User: The target is a GH114 glycoside-hydrolase family TIM-barrel protein from Fusobacterium nucleatum: MKKEDLKTKFVSELLPSFNADKLYEAIKDYNDEDINSLDEVKNFLCFLNPENFSDIDEYYQALKNTNYDLLLVEVSYKNAFFTKEQIEDLKIKNNGGKRIVVAYLSIGEAENYRFYWNKKWNKKRPDWIIEESENWEGNYIVKYWSPEWKDIIKEYQKKLDEIEVDGYLLDTVDTYRYFEENYKGTVIN

The starting design is a 63-residue minibinder: MTDIDLDPDRFSILLMRDGRLYPIVFDDPRSGDGSARYREVRPEDIARNAEAFELVAFLPAAR

Computed backbone of the complex, before any changes:
């Protein structure tokens, strides 16, 4: 894989503290062109923490009302995923142009608020869940090669495929470094 | 707690349903404007992670 082939430049606005009116105002001047590939993307929204919304419909409507060329977003709210119809609608900008919708998926750390988190793990973690991340409360380093974790990720990907997102934003892909630095003999390949 | 925070020493991989991989590095708070841009990501980090997370490798379009 060539470094030059992987280089993509985007401009985005990230909102650490959501305000729906500000988000709506920020997007109204964006282009109405159809985006059919990443090469055409001129801007994007990365929005991963929808908790400040009252419910999934409010969150969905806030995303729907934007004109970003690319959405890199959480596609669930309190473990309820957007429907296939909602994802299809999100592939149309508020101004009518087509856009790309990509779902967040953490593959190197488990998240204790996700549908797959077993409440019993809060008391006794299985051997493949190592420890809580120093930087992100509720996120846990995992033995990403574990069959148990691979099964969880397969289920998650299946849920995303069923609602027909355009792709996945794979996060926490640097977890192998934890094991190389702290846990000799546990790194696979 | 679910604050949005971008770690400038981390990167993510954008995997499209057509199977192509795009490394994405989000800008950190040091810029102060909240923008994110592609930055140089070491090829070995991309390749190592793609192999380590094989279950999420590309899915060809079914059309």
């Amino acid at each position: 894989m060539k470094k030059e082939d992987l280089k993509t430049k985007f401009v985005s606005e990230l909102l650490p503290s959501f305000n729906a009116d500000k988000l709506y105002e920020a997007i109204k001047d964006y282009n109405d062109e159809d985006i059919n590939s990443l090469d055409e993307v001129k801007n994007f929204l990365c929005f991963l923490n929808p908790e400040n919304f009252s419910d999934i419909d409010e969150y969905y409507q806030a995303l729907k009302n934007t004109n970003y060329d690319l959405l890199l977003v959480e596609v669930s709210y309190k473990n309820a995923f957007f429907t296939k119809e909602q994802i299809e609608d999100l592939k149309i900008k508020n101004n009518g142009g087509k856009r790309i919708v990509v779902a967040y998926l953490s593959i190197g750390e488990a998240e204790n608020y996700r549908f797959y988190w077993n409440k019993k793990w809060n008391k006794k973690r299985p051997d493949w869940i190592i420890e809580e991340s120093e930087n992100w409360e509720g996120n846990y380093i995992v033995k990403y090669w574990s069959p148990e974790w691979k099964d969880i990720i397969k289920e998650y990907q299946k849920k995303l495929d069923e609602i027909e997102v355009d792709g996945y934003l794979l996060d926490t892909v640097d977890t192998y470094r934890y094991f190389e630095e702290n846990y000799k003999g546990t790194v696979i390949n | 707690m679910t604050d949005i925070d971008l770690d400038p020493d981390r990167f993510s991989i954008l995997l499209m349903r057509d199977g192509r991989l795009y490394p994405i590095v989000f800008d950190d708070p040091r810029s102060g404007d909240g923008s994110a841009r592609y930055r140089e990501v070491r090829p070995e980090d991309i390749a190592r992670n793609a192999e380590a997370f094989e279950l999420v490798a590309f899915l060809p379009a079914a059309r």

How does it sit on the target?

Model: All structures and binding effects here are computed predictions, not measurements. The binder's first strand pairs with a target strand, Ile13 and Leu15 making backbone hydrogen bonds to the target's Leu170 and Tyr168. Binder Leu14, Met16 and Phe26 cover a hydrophobic surface that includes target Leu38, Phe44, Val102 and Leu169, while the binder's helices reach target Tyr144, Lys150 and Tyr176.

User: With that as the reference, what happens on swapping binder leucine 14 to phenylalanine, arginine 17 to histidine and phenylalanine 26 to valine?

Model: This round is expected to hurt, so the reference stays. Binder Leu14 rests on target Leu38 and Val102, Arg17 forms a salt bridge with target Asp161, and Phe26 covers target Phe44, Cys46, Leu72 and Leu169. The variant cannot be placed reliably. Crowding at 14, lost charge at 17 or a cavity at 26 could each contribute.

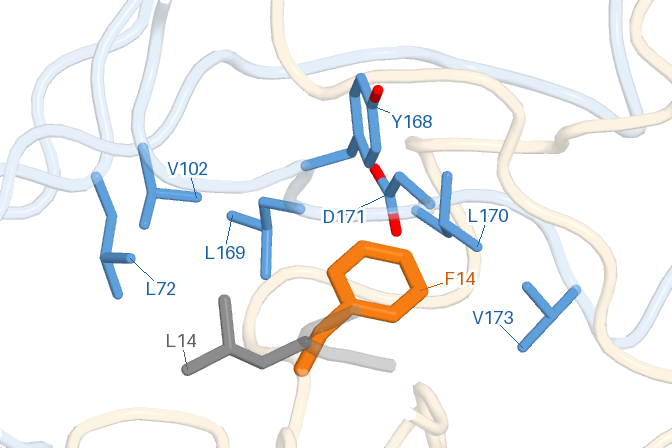
Binder leucine 14 (gray) to phenylalanine (orange) is laid onto the earlier pose, with target residues including Leu72, Val102 and Leu169 in blue. The close-ups each come from a single predicted structure, whose polar contacts are dashed; the text follows the consensus of the predictions, so the two can differ.

User: What about phenylalanine 11 to leucine, serine 12 to leucine and isoleucine 24 to alanine?

Model: The variant is expected to be a weaker binder and is dropped. In the reference, Phe11 touches target Val173, Ser12 hydrogen-bonds to target Asp171, and Ile24 meets target Phe10. No dependable pose emerges, but leucine lacks serine's hydroxyl, and the other swaps plausibly thin the hydrophobic packing.

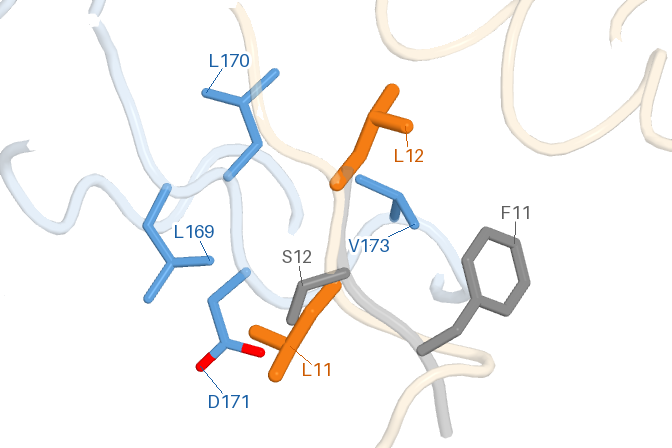
Serine 12 to leucine and phenylalanine 11 to leucine appear beside target Asp171 and Val173.

User: And leucine 14 to tyrosine, serine 35 to methionine and phenylalanine 53 to tyrosine?

Model: These swaps are predicted to destabilize the complex and are discarded. Binder Ser35 only grazes the target, whereas Phe53 nestles against target Ile107, Gly108, Tyr144 and Val173. Hydroxyls at 14 and 53 may suit their greasy surroundings poorly, though there is no trustworthy pose to check.

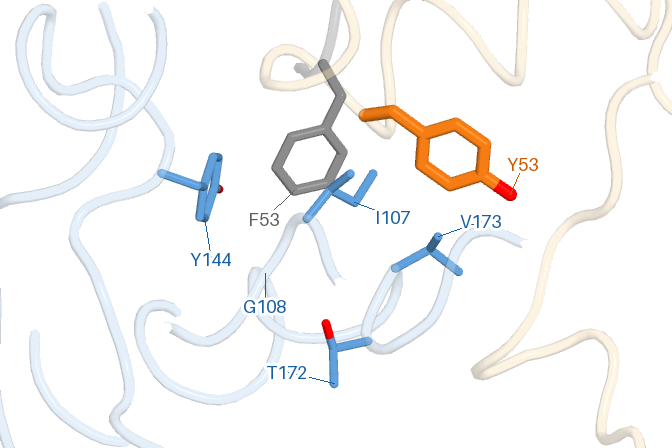
Phenylalanine 53 to tyrosine is shown with target Ile107, Tyr144 and Val173.

User: What does leucine 59 to methionine do alone?

Model: It is expected to make little difference, so leucine stays. Either side chain just brushes target Gln157. The pose shifts, adding salt bridges elsewhere, such as binder Asp7 to target Arg177, without a net benefit.

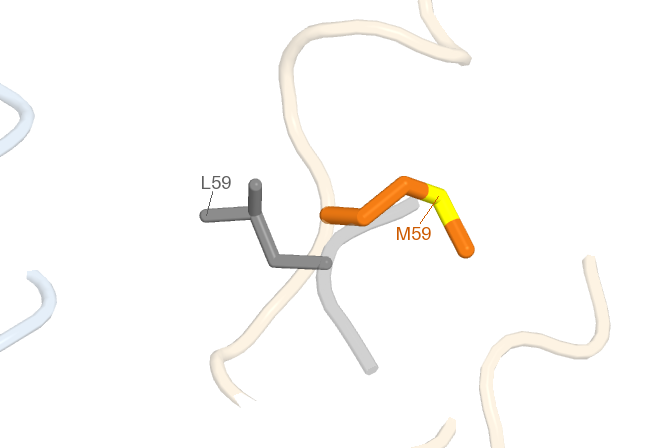
Leucine 59 to methionine is shown with the old binder laid onto the new pose.

User: How about arginine 10 to tyrosine?

Model: Predicted binding is about the same, and arginine remains. Binder Arg10 has no steady partner, while tyrosine hydrogen-bonds to target Asp171 and leans on Asp174. However, the binder moves and its Ser12 leaves target Leu169, perhaps offsetting the gain.

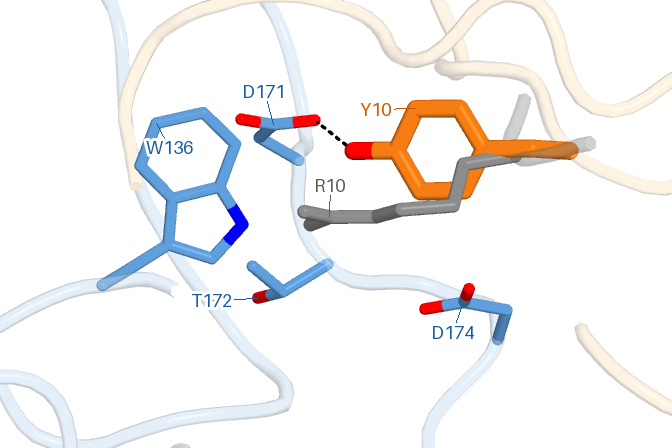
Arginine 10 to tyrosine appears near target Trp136, Asp171 and Asp174.

User: And aspartate 5 to glutamine, tyrosine 22 to glutamate and arginine 48 to lysine?

Model: Together they are expected to hurt and are not kept. Binder Asp5 makes no lasting contact, Tyr22 lies on target Leu38, and Arg48 rests on target Tyr176 while pairing with Glu180. The variant's placement is uncertain. Glutamate may be a poor neighbor for leucine, and lysine lacks arginine's flat packing surface.

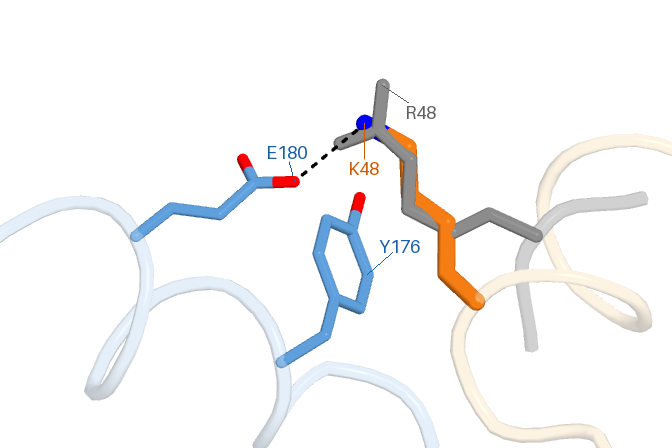
Arginine 48 to lysine is drawn with target Tyr176 and Glu180.

User: What comes of isoleucine 4 to serine?

Model: The swap is predicted to be neutral, leaving the reference unchanged. Although the pose shifts, neither residue engages the target steadily from this loop.

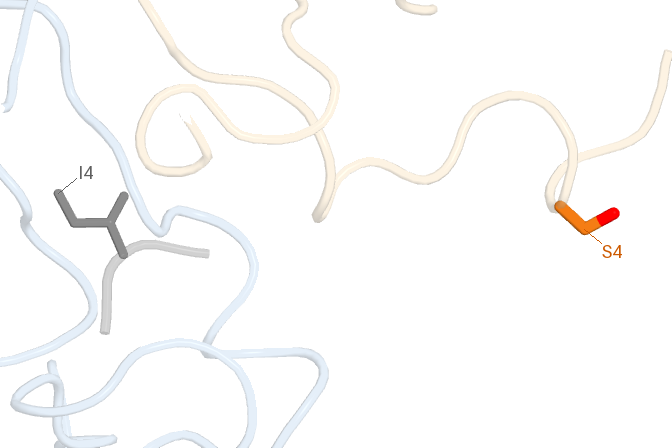
Isoleucine 4 to serine is shown with the old binder overlaid on the new pose.

User: What about proline 8 to arginine, proline 43 to alanine and alanine 62 to glutamine?

Model: This variant is expected to be a much stronger binder and becomes the reference. None of the replaced residues holds the target steadily, nor do the new Ala43 and Gln62. In the shifted pose, binder Asp7, Arg8 and Asp9 make backbone hydrogen bonds to target Arg177, and binder Arg10 gains a salt bridge with target Asp174. Removing Pro8 may free the loop to settle there, but no swap is tested separately.

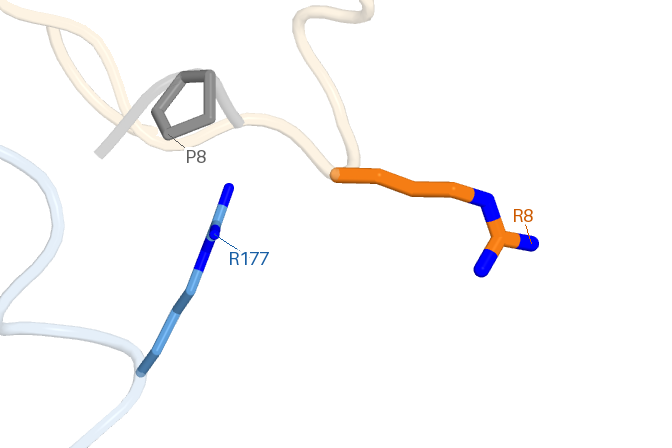
Proline 8 to arginine appears beside target Arg177, with the old binder laid onto the new pose.

User: And aspartate 7 to threonine, tyrosine 22 to histidine and aspartate 33 to lysine?

Model: They are predicted to destabilize the complex greatly and are dropped. Binder Thr7 keeps the backbone bond to target Arg177, His22 still meets target Leu38, and position 33 stays unengaged. The pose moves, and binder Tyr38 loses a hydrogen bond to the backbone of target Leu38, but other contacts form. The contacts do not explain so large a loss.

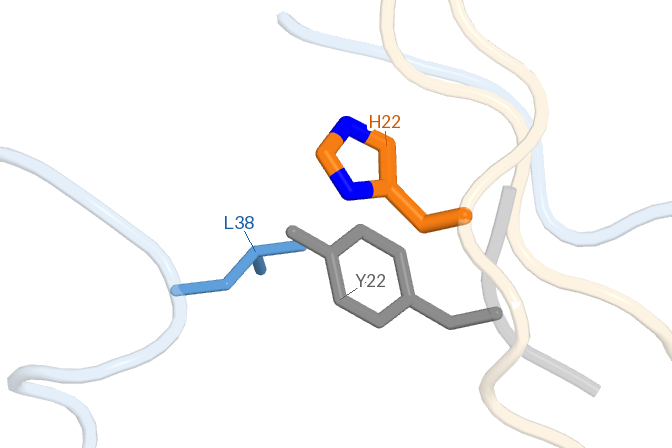
Tyrosine 22 to histidine is shown against target Leu38.

User: What does proline 60 to arginine do?

Model: It is expected to help, and this design becomes the reference. Neither residue has a steady target contact, so the effect is probably indirect: proline lacks the backbone NH that a helix needs, and replacing it may regularize the second helix. As the pose shifts, binder Leu14 gains target Leu169 and binder Arg17 reaches target Glu164, while the loop's backbone bonds to target Arg177 disappear.

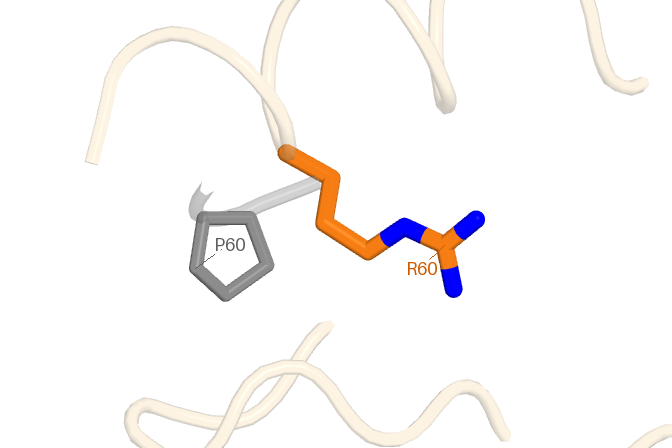
Proline 60 to arginine is shown with the old binder superimposed on the new pose.

User: How about methionine 16 to valine, leucine 59 to tryptophan and arginine 63 to asparagine?

Model: A far weaker binder is expected, so the reference holds. Binder Met16 spans target Leu38, Val102 and Asp166, whereas valine reaches only Leu38. Binder Leu59 now lies against target Ile153, Gln157 and Leu170, while tryptophan meets Ile107 and Ile153. Asparagine forfeits Arg63's salt bridge to target Asp161 and hydrogen bond to target Tyr168. Lost reach and excess bulk may both matter.

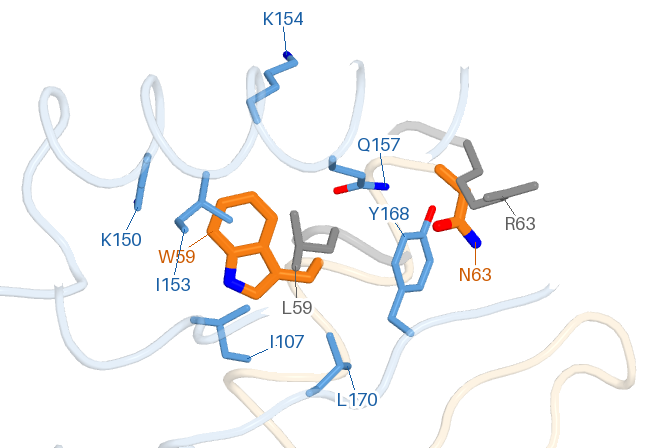
Leucine 59 to tryptophan and arginine 63 to asparagine appear with target Ile153, Gln157 and Tyr168.

User: And tyrosine 38 to phenylalanine?

Model: Predicted stability hardly changes, and tyrosine stays. The ring still rests on target Leu38 but loses the hydrogen bond to its backbone, suggesting that the hydroxyl contributes little.

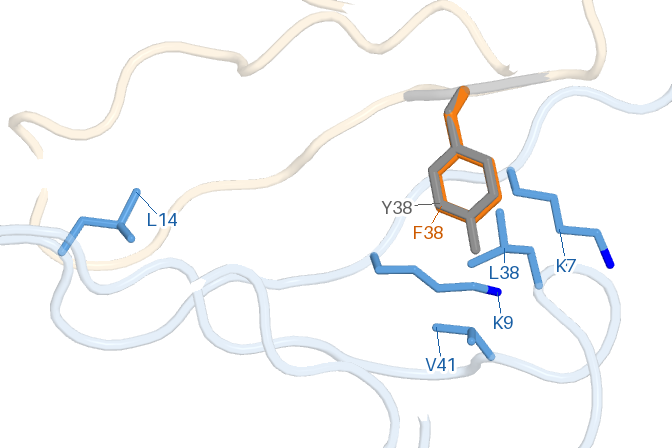
Binder tyrosine 38 to phenylalanine is drawn near target Leu38 and Val41.

User: What about methionine 1 to arginine, leucine 14 to methionine and alanine 52 to glutamate?

Model: This round is expected to hurt badly and is discarded. Binder Met1 is unengaged, Leu14 touches target Leu169, and Ala52 sits against target Val173. The variant finds no convincing pose. A charge beside valine or a poorer fit at 14 could be responsible.

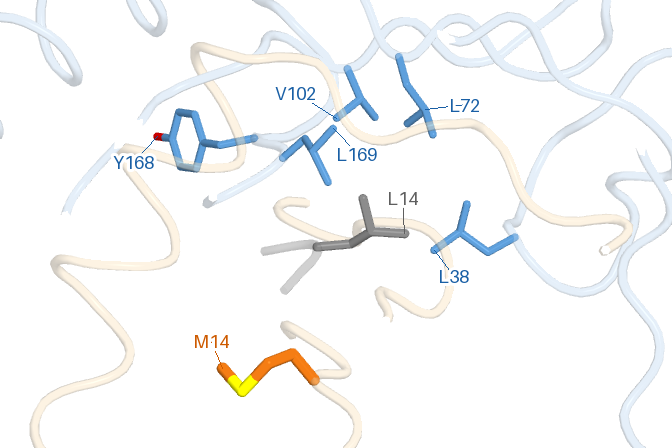
Leucine 14 to methionine is laid onto the earlier pose among target Leu72, Val102 and Leu169.

User: And leucine 15 to alanine, arginine 17 to phenylalanine and serine 35 to threonine?

Model: The set is predicted to destabilize the complex sharply and is not adopted. Alanine gives up Leu15's packing against target Tyr168 and Leu170. Phenylalanine trades Arg17's hydrogen bonds to the target backbone for contact with target Leu38, Ile100 and Asp166, while position 35 remains marginal. Binder residues 13 and 15 lose their backbone pairing as Ser12 gains new pairing, suggesting that the strand slips.

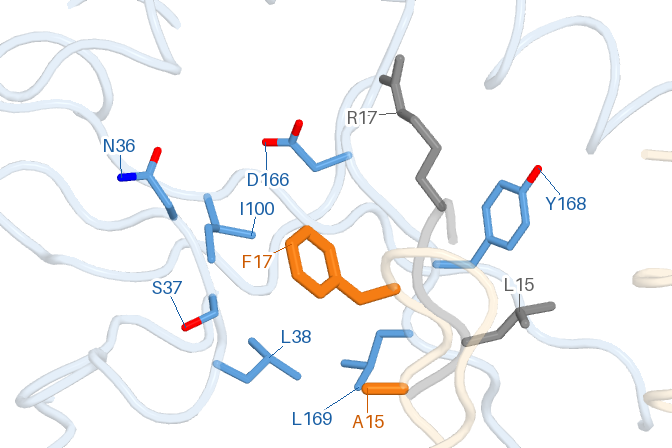
Arginine 17 to phenylalanine and leucine 15 to alanine appear near target Ile100, Asp166 and Tyr168, with the old binder laid onto the new pose.

User: What about arginine 17 to glutamine?

Model: It is expected to bind about equally well, so arginine stays. Glutamine keeps the bonds to the backbone of target Val165 and Asp166, adds others to target Asp161 and Tyr168, and avoids arginine's like-charge approach to target Lys91. Binder Arg63 loses its bond to target Tyr168, possibly cancelling any gain.

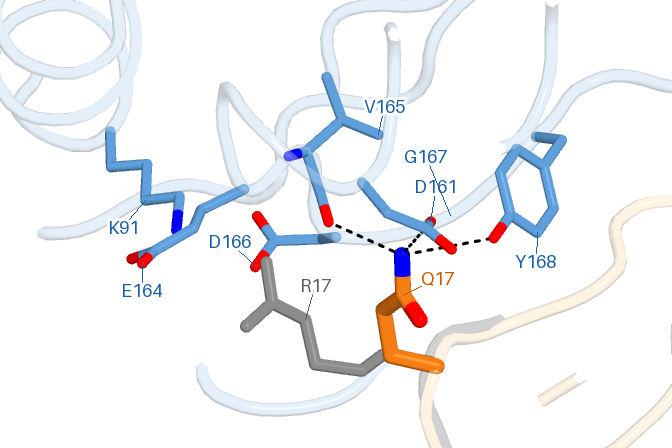
Arginine 17 to glutamine is shown with target Lys91, Asp161, Asp166 and Tyr168.

User: Which design comes out best, and what does this target want?

Model: The best carries proline 8 to arginine, proline 43 to alanine, proline 60 to arginine and alanine 62 to glutamine. It has a confidently modelled interface and is expected to be a much stronger binder than the start.

Its sequence is: MTDIDLDRDRFSILLMRDGRLYPIVFDDPRSGDGSARYREVRAEDIARNAEAFELVAFLRAQR

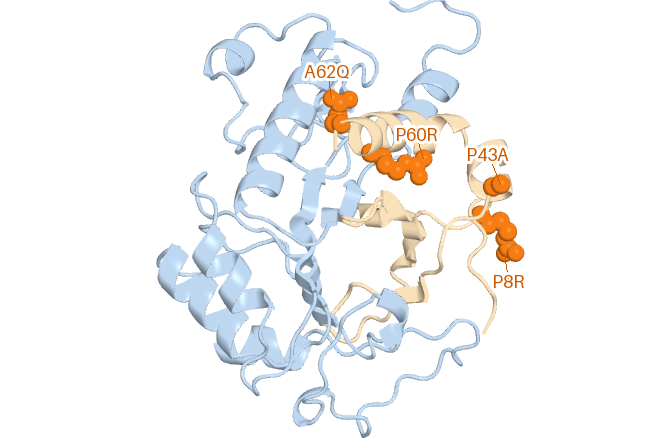
The whole final complex shows the target in pale blue and the binder in pale orange, with side chains changed from the start as orange spheres.

The predictions favor a binder strand paired with target Tyr168 and Leu170 through Ile13 and Leu15, supported by hydrophobic side chains at binder Leu14 and Met16 and rings at 22, 26 and 38. Around this core they favor polar partners: binder Arg10 for target Asp174, Ser12 for target Asp171, Gln62 for target Lys154, Arg63 for target Asp161, and arginine or glutamine at 17. The second helix fares better without Pro60, presenting the binder's nonpolar Ala52, Leu55, Val56, Phe58 and Leu59.

They disfavor replacing binder Leu14, shortening the core side chains and putting charges against hydrophobic patches, although those warnings come from combined swaps and cannot be pinned on single positions.